User: The target is a bacterial response regulatory domain-containing protein: MNTQRKTKKTKILIVDDDFDYLLQQKLILEAEGHEVITAENESQAKEIINTQDFDLAIVDLMMEDMDSGFILSYEIKKKHPLTPVIIVTAVKSQTGFSFESITQEEKKWIKADLILAKPVRAEQILKEIQKLQAA

The starting antibody Fv is: VH: EVQLVQSGAEVKKPGSSVKVSCKASGGNFGDYFISWVRQAPGQGLEWMGVIAPIFGDTNYAQKFQGRVTITADESTSTAYMELSSLRSEDTAVYYCARSELTSFSGAFEYWGQGTLVTVSS VL: NFMLTQPHSVSESPGKTVTISCTRSSGSFRGKYLQWYQQRPGSAPTTVIYEGSKRPSGVPDRFSGSIDSSSNSASLTISGLKTEDEADYYCQSRERIFLRAVFGGGTKLTVL

Here is the predicted structure of the unmutated complex.
């Protein structure tokens, strides 16, 4: 019988149109004992948001549209108001969006607890899970 | 079906304030952004500000910052716009308009009928 | 910050085609953030084009929208003009993704 320290399983939604990235993150995080739900597009993500609970969401800003991540973050906070949301984004020049230019008023409109530049490594995701588990 | 019904016309004195209501019917009130747009006689459309009723977040045009307050009551599906320190130049028709929270296109899909506010001594 | 500039007025005969321009002062047009509204006298505005070229249900296909990136302008084209098309027309876009709207000055369409 393993009496190891109990590690809380975290259910993580990852939304990104990069299939290889999704698969890599899923495998690494599941090896660490977490459950990963993947969505490749906005439609799949909306279905999961409306039908399932999860402890963390990681959402690509730019998918079908340049603002898909903002739309999804609003829907996640609407349905799951306590679930942390991380928005990930490509190089700033590709999106035209600059995080350094966000005013305090504009920041209230971004329903993300953290915004990270791609690529986001599994080690960074694990750090964020550890912060959730320490709380 | 979907309707935005605004409060009736008002006549106000300079220096006073006005509060216009916009009651939404049809759909879920938390699924929209509500903007306020005014139009002075013979003039174009002028955006005043927006609210996201589900969260209460607002954004105001710089011209109206400090004079306008936009609020929402999700329980009655009603948005409000209050404009203070009224001047004759504030005489206009005031519209509420809604857009979909999920599109962020900024398209005003539905408009209220408008509320005439006349500021005169 | 940017401005949207429209001609003050345009006129054309019934059955003909008219084009109303909307020129953005700085930055590129993004079709997703461009709308056109029709306003008849005494009435609230209604959407005739959204997201650059899409028509809401009930808007006839003789209304079309386009963007010319080389001139940084948008156009509303109305073919087969009818007297009922006589109205004011406004283009609208966003200053930023945080829903700040910018309207053009409006164009009065007269159908002679």
């Amino acid at each position: 019988m393993n009496t190891q320290r109990k590690t809380k399983k975290t259910k993580i939604l990852i939304v990104d149109d990069d299939f290889d990235y999704l698969l890599q993150q899923k495998l690494i995080l599941e090896a660490e004992g977490h459950e990963v739900i993947t969505a490749e597009n906005e439609s799949q993500a909306k279905e999961i948001i409306n039908t399932q609970d999860f402890d963390l969401a990681i959402v690509d800003l730019m998918m079908e549209d340049m603002d898909s991540g903002f739309i999804l973050s609003y829907e996640i906070k609407k349905k799951h108001p306590l679930t942390p949301v991380i928005i990930v984004t490509a190089v700033k020049s590709q999106t035209g969006f600059s995080f350094e230019s966000i005013t305090q008023e504009e920041k209230k409109w971004i329903k993300a607890d953290l915004i990270l530049a791609k690529p986001v490594r599994a080690e960074q995701i694990l750090k964020e899970i550890q912060k959730l588990q320490a709380a | 079906e979907v309707q935005l019904v605004q409060s009736g016309a008002e006549v106000k004195k300079p220096g006073s304030s006005v509060k216009v209501s916009c009651k939404a019917s049809g759909g879920n009130f938390g699924d929209y952004f509500i903007s306020w747009v005014r139009q002075a006689p013979g003039q174009g459309l002028e955006w005043m500000g927006v609210i996201a009723p589900i969260f209460g977040d607002t954004n105001y045009a710089q011209k109206f910052q400090g004079r306008v307050t936009i609020t929402a009551d999700e329980s009655t599906s009603t948005a409000y716009m209050e404009l203070s320190s009224l001047r004759s130049e504030d005489t206009a028709v005031y519209y509420c308009a809604r857009s979909e929270l999920t599109s962020f296109s900024g398209a005003f899909e539905y408009w209220g009928q408008g509320t005439l506010v006349t500021v005169s001594s | 910050n940017f401005m949207l500039t429209q001609p003050h007025s345009v006129s054309e005969s019934p059955g003909k085609t008219v084009t109303i321009s909307c020129t953005r002062s700085s930055g590129s047009f993004r079709g997703k953030y461009l709308q056109w509204y029709q306003q008849r006298p005494g009435s609230a505005p209604t959407t005739v084009i959204y997201e650059g070229s899409k028509r809401p249900s009930g808007v006839p296909d003789r209304f079309s929208g386009s963007i010319d990136s080389s001139s940084n302008s948008a156009s509303l084209t109305i073919s087969g003009l009818k007297t009922e098309d006589e109205a004011d027309y406004y283009c609208q876009s966003r200053e930023r993704i945080f829903l700040r709207a910018v309207f053009g000055g409006g164009t009065k369409l007269t159908v002679l």

Where do they meet?

Advisor: The antibody surrounds target Trp109 and nearby Tyr74, reaching Lys78, Lys111 and an acidic loop bearing Asp65 and Asp67. All structures and binding outcomes here are computed, not measured. Numbering is sequential along each chain; antibody residues are marked heavy or light, and unmarked residues are the target's.

User: What do light Lys32Asn and Ile97His do?

Advisor: Light Lys32 forms salt bridges with Asp65 and Asp67, while light Ile97 rests against Phe70 and Phe97. Predicted affinity is lower. No reliable pose emerges, but lost charge pairing or a polar histidine beside the phenylalanines could be responsible.

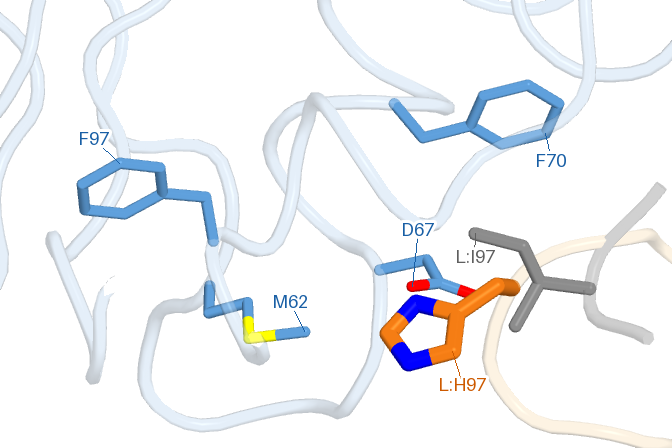
Light Ile97His near Phe70 and Phe97, with the old side chain gray, the new one orange and target residues blue. Here and below, any dashes link polar atoms that lie close in one sampled model; only those that persist from model to model count as bonds in the text.

User: And heavy Val50Asn with light Leu99Val?

Advisor: Both original residues touch Trp109. This candidate is predicted to bind far more weakly. Its pose is uncertain, though adding polarity and shortening a side chain probably spoil the tryptophan's hydrophobic surroundings.

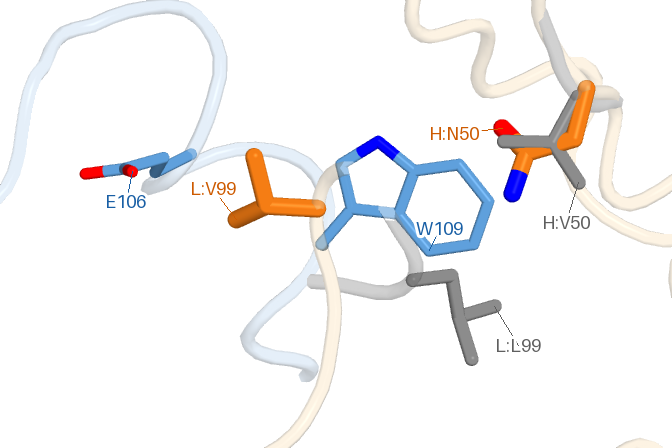
Light Leu99Val and heavy Val50Asn, overlaid on the earlier pose near Glu106 and Trp109.

User: What if heavy Val50Asn accompanies heavy Phe55Met?

Advisor: Heavy Val50 meets Trp109, and heavy Phe55 lies against Tyr74, Lys77 and Lys111. Predicted affinity is much lower, with no trustworthy pose. Suspicion falls on the recurring heavy Val50Asn, although neither candidate isolates it.

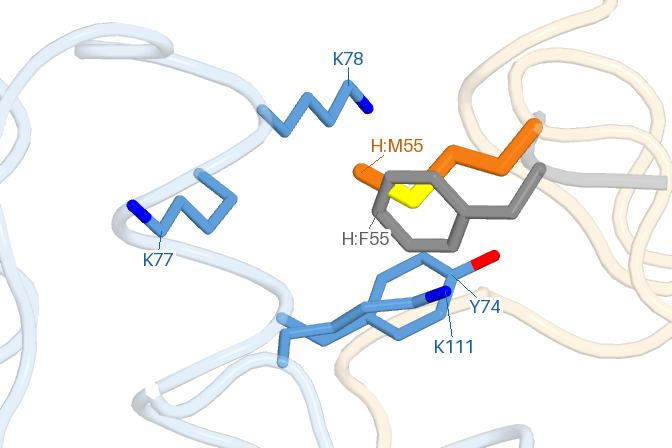
Heavy Phe55Met beside Tyr74, Lys77, Lys78 and Lys111.

User: How about heavy Ser103Gly with light Lys32Asn and Leu99Met?

Advisor: Heavy Ser103 has no stable contact, light Lys32 pairs with the acidic loop, and light Leu99 touches Trp109. The combination is predicted to bind more tightly and becomes the best design so far.

Light Met99 still touches Trp109, while the other new residues have no lasting partners. Heavy Thr102 gains a hydrogen bond to Lys46, and heavy Phe104 leaves Ile71 and Tyr74. Glycine may let the loop resettle, or methionine may fit the tryptophan better; their effects cannot be separated.

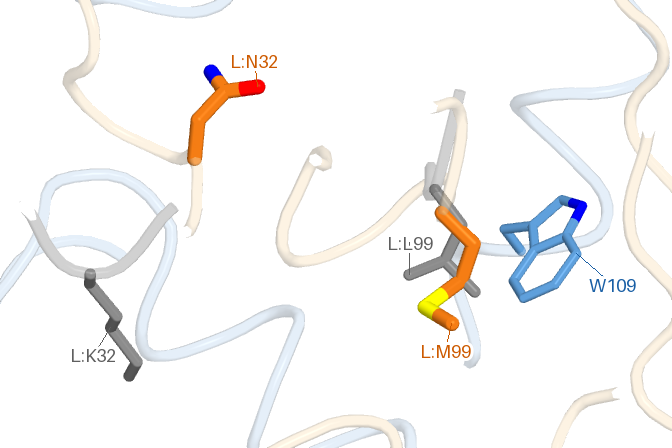
Light Lys32Asn and Leu99Met with Trp109, the old binder overlaid on the new pose.

User: From there, what about heavy Asp31Tyr, Phe33Leu and Leu101Ile?

Advisor: Heavy Asp31 grazes Lys78, heavy Phe33 contacts Tyr74 and Trp109, and heavy Leu101 lies along Ile71, Tyr74 and Glu75. Much weaker binding is predicted. Without a dependable pose, lost aromatic packing is only one possible cause.

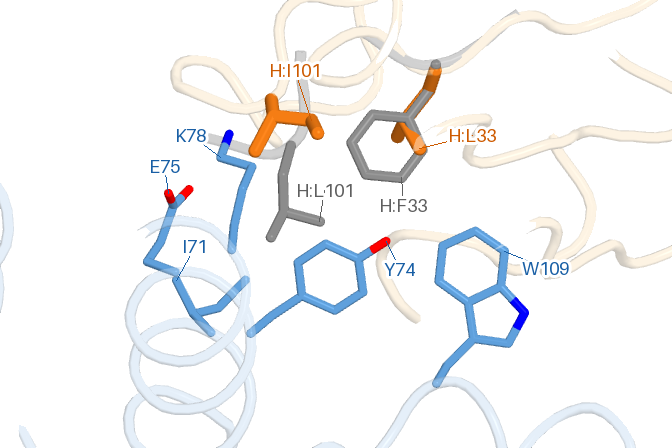
Heavy Leu101Ile and Phe33Leu, overlaid on the earlier pose near Ile71, Tyr74 and Trp109.

User: What does heavy Asn59Lys do alone?

Advisor: The asparagine sits against Trp109. Predicted affinity is lower with lysine. It keeps that contact and adds a salt bridge to Glu105, but heavy Thr58 loses its backbone hydrogen bond to Trp109 and heavy Phe33 leaves Tyr74. Those disturbances may outweigh the new pair.

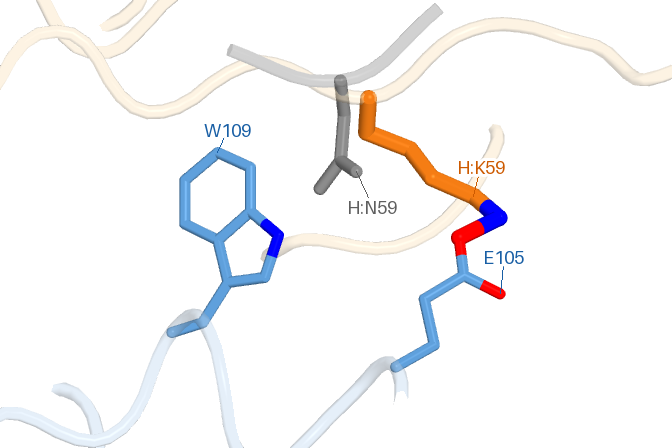
Heavy Asn59Lys beside Glu105 and Trp109.

User: And heavy Asp57Glu and Leu101Glu with light Phe98Met?

Advisor: Heavy Asp57 touches Lys108 and Trp109 and pairs with Lys111. Heavy Leu101 lines the Tyr74 helix, and light Phe98 contacts Phe97, Glu106, Trp109 and Ile110. The candidate is predicted to bind more weakly. Heavy Glu57 preserves the aspartate's contacts, but heavy Glu101 disengages and light Met98 retains only Glu106, suggesting that lost hydrophobic packing is the cost.

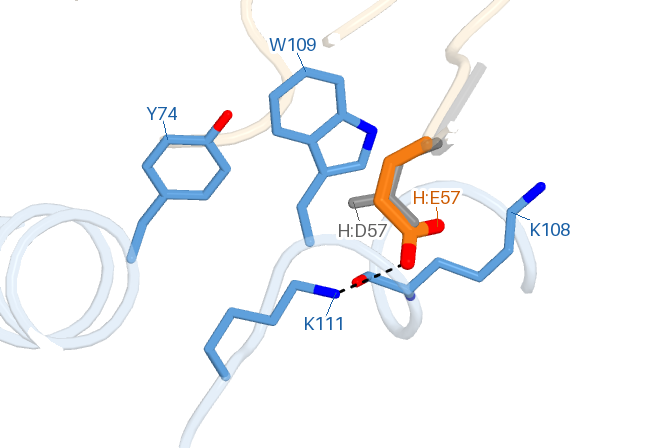
Heavy Asp57Glu among Tyr74, Lys108, Trp109 and Lys111.

User: What happens with heavy Ala52Val?

Advisor: The alanine's methyl group touches Trp109. With valine, predicted affinity is far lower. No pose is convincing, but the likely reason is too little room for a branched side chain.

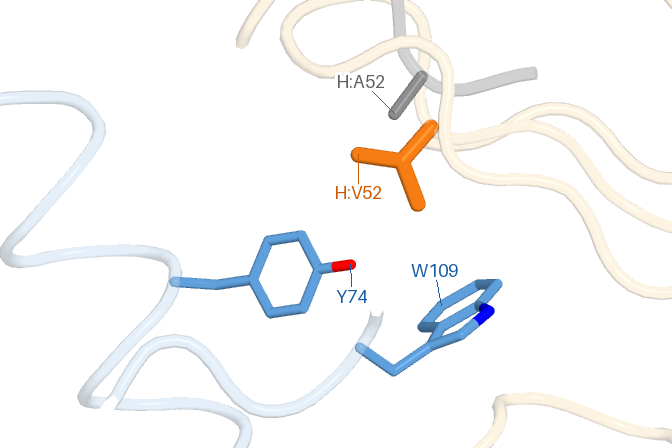
Heavy Ala52Val near Tyr74 and Trp109.

User: And light Arg96Ile?

Advisor: In the best design so far, this arginine forms salt bridges with Glu42, Asp65 and Asp67 and touches Ile71. Binding is predicted to weaken. Isoleucine merely rests against Asp67, and although light Arg94 now pairs with that aspartate, the acidic patch probably receives too little positive charge.

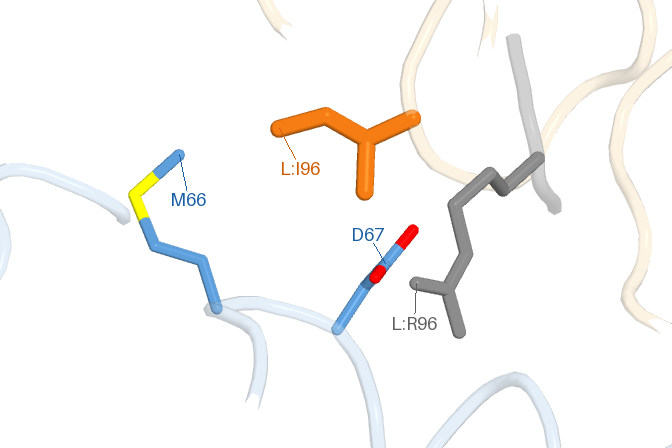
Light Arg96Ile near Met66 and Asp67, the old binder overlaid on the new pose.

User: What about light Asn32Lys with light Arg96Asn?

Advisor: Light Asn32 has no regular partner, whereas light Arg96 engages that acidic patch. Predicted affinity is higher, making this the best design so far. Light Asn96 makes no lasting contact, but the restored light Lys32 pairs with Glu42 and Asp65. The arginine thus seems dispensable when lysine supplies the charge from another position. Heavy Asp57 also gains a hydrogen bond to Tyr74.

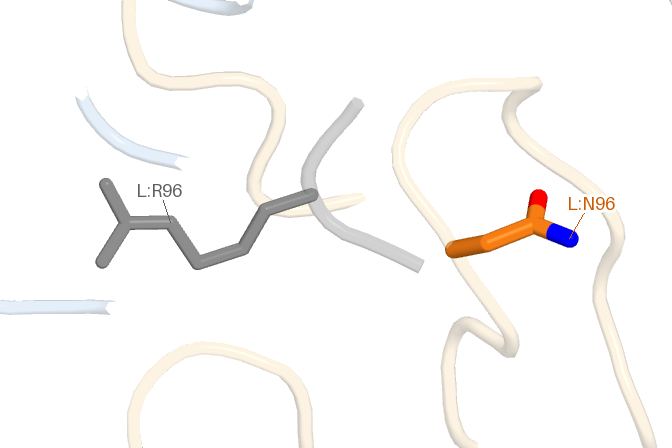
Light Arg96Asn, the old binder overlaid on the new pose, with no target residue close enough to draw.

User: How does heavy Thr102Glu fare on that design?

Advisor: The threonine only brushes Lys46 and Glu75. This candidate is predicted to bind more tightly, and the substitution is carried forward. Glutamate lies against Lys46 and forms a salt bridge, plausibly thanks to its added reach and charge. Light Tyr33 also gains a hydrogen bond to Asp65.

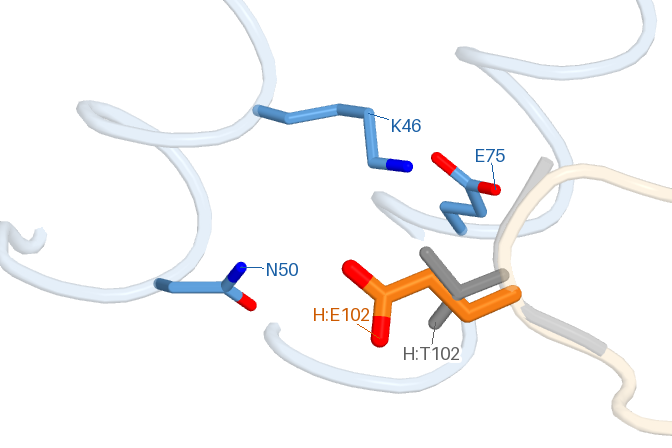
Heavy Thr102Glu near Lys46, Asn50 and Glu75.

User: And heavy Leu101Pro and Glu102Ser with light Arg94Tyr?

Advisor: Heavy Leu101 now contacts Tyr74 and Lys78, heavy Glu102 pairs with Lys46, and light Arg94 pairs with Asp67. Predicted affinity drops sharply. Proline and serine only skim the target, and tyrosine finds no stable partner. Lost packing and salt bridges probably add up, and proline may also distort the loop.

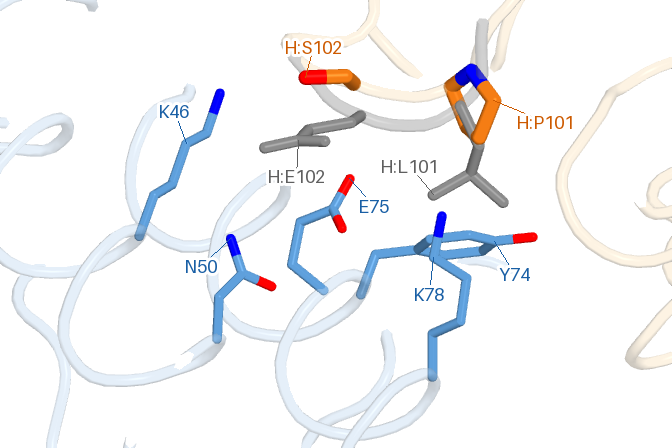
Heavy Leu101Pro and Glu102Ser near Lys46, Tyr74, Glu75 and Lys78.

User: What of heavy Asp57Leu and Thr58Asp?

Advisor: Heavy Asp57 bonds with Tyr74 and Lys111 while touching Lys108 and Trp109. Heavy Thr58 hydrogen-bonds to Glu105 and has a backbone hydrogen bond with Trp109. The pair is predicted to bind far more weakly. The pose is unresolved, but leucine cannot replace those polar bonds, and the new aspartate may repel Glu105.

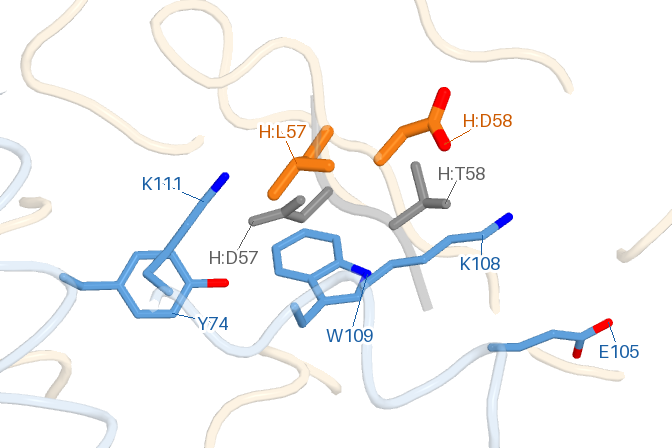
Heavy Asp57Leu and Thr58Asp near Tyr74, Glu105, Trp109 and Lys111.

User: And heavy Thr58Phe with light Tyr33Gln?

Advisor: Heavy Thr58 bonds with Glu105 and Trp109, and light Tyr33 with Asp65. Predicted affinity is essentially unchanged, so neither substitution is kept. Heavy Phe58 leans on Glu105 and preserves the backbone bond, while light Gln33 loses contact and heavy Glu102 separates from Lys46. New packing may offset these losses, or those contacts may matter only modestly.

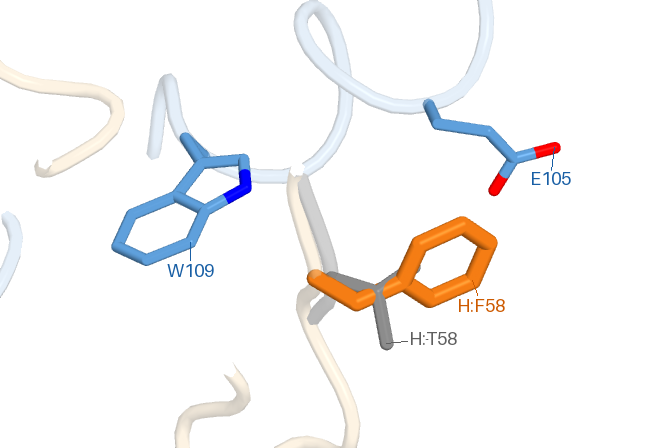
Heavy Thr58Phe beside Glu105 and Trp109.

User: Which design is best overall?

Advisor: The one carrying heavy Thr102Glu and Ser103Gly with light Arg96Asn and Leu99Met, light Lys32 having been restored. Its predicted affinity is far higher than the starting design's, and its interface is confidently modelled.

Its sequence is: VH: EVQLVQSGAEVKKPGSSVKVSCKASGGNFGDYFISWVRQAPGQGLEWMGVIAPIFGDTNYAQKFQGRVTITADESTSTAYMELSSLRSEDTAVYYCARSELEGFSGAFEYWGQGTLVTVSS VL: NFMLTQPHSVSESPGKTVTISCTRSSGSFRGKYLQWYQQRPGSAPTTVIYEGSKRPSGVPDRFSGSIDSSSNSASLTISGLKTEDEADYYCQSRENIFMRAVFGGGTKLTVL

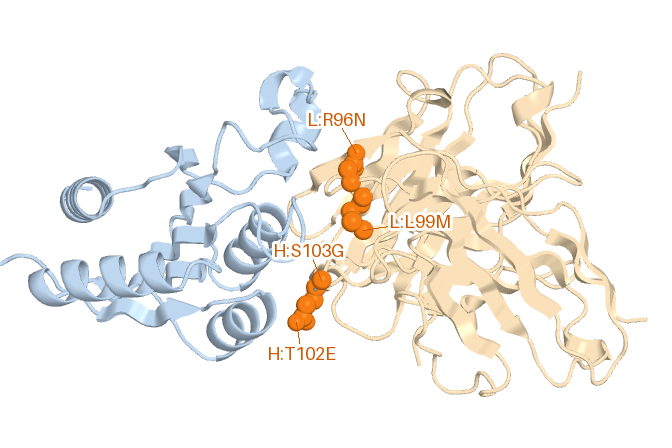
The final complex, with the target pale blue, the binder pale orange and side chains differing from the start as orange spheres.

User: What does this target want from a binder?

Advisor: The predictions favor a hydrophobic enclosure for Trp109, built from heavy Phe33 and Val50 and light Phe98 and Met99, with a small residue at heavy 52. Along the Tyr74 helix they favor aromatic or aliphatic packing, as from heavy Phe55, Leu101 and Phe104.

Around this core they favor complementary charges: acids at heavy 31, 57 and 102 facing Lys78, Lys111 and Lys46, and bases such as light Lys32 and Arg94 facing the Glu42, Asp65 and Asp67 patch. Heavy 58 appears to tolerate a larger side chain that preserves its backbone bond.

They argue against crowding Trp109, making its hydrophobic neighbors polar, or removing positive charge from beside the acidic patch without replacing it. A new salt bridge is not expected to help if it unsettles the core.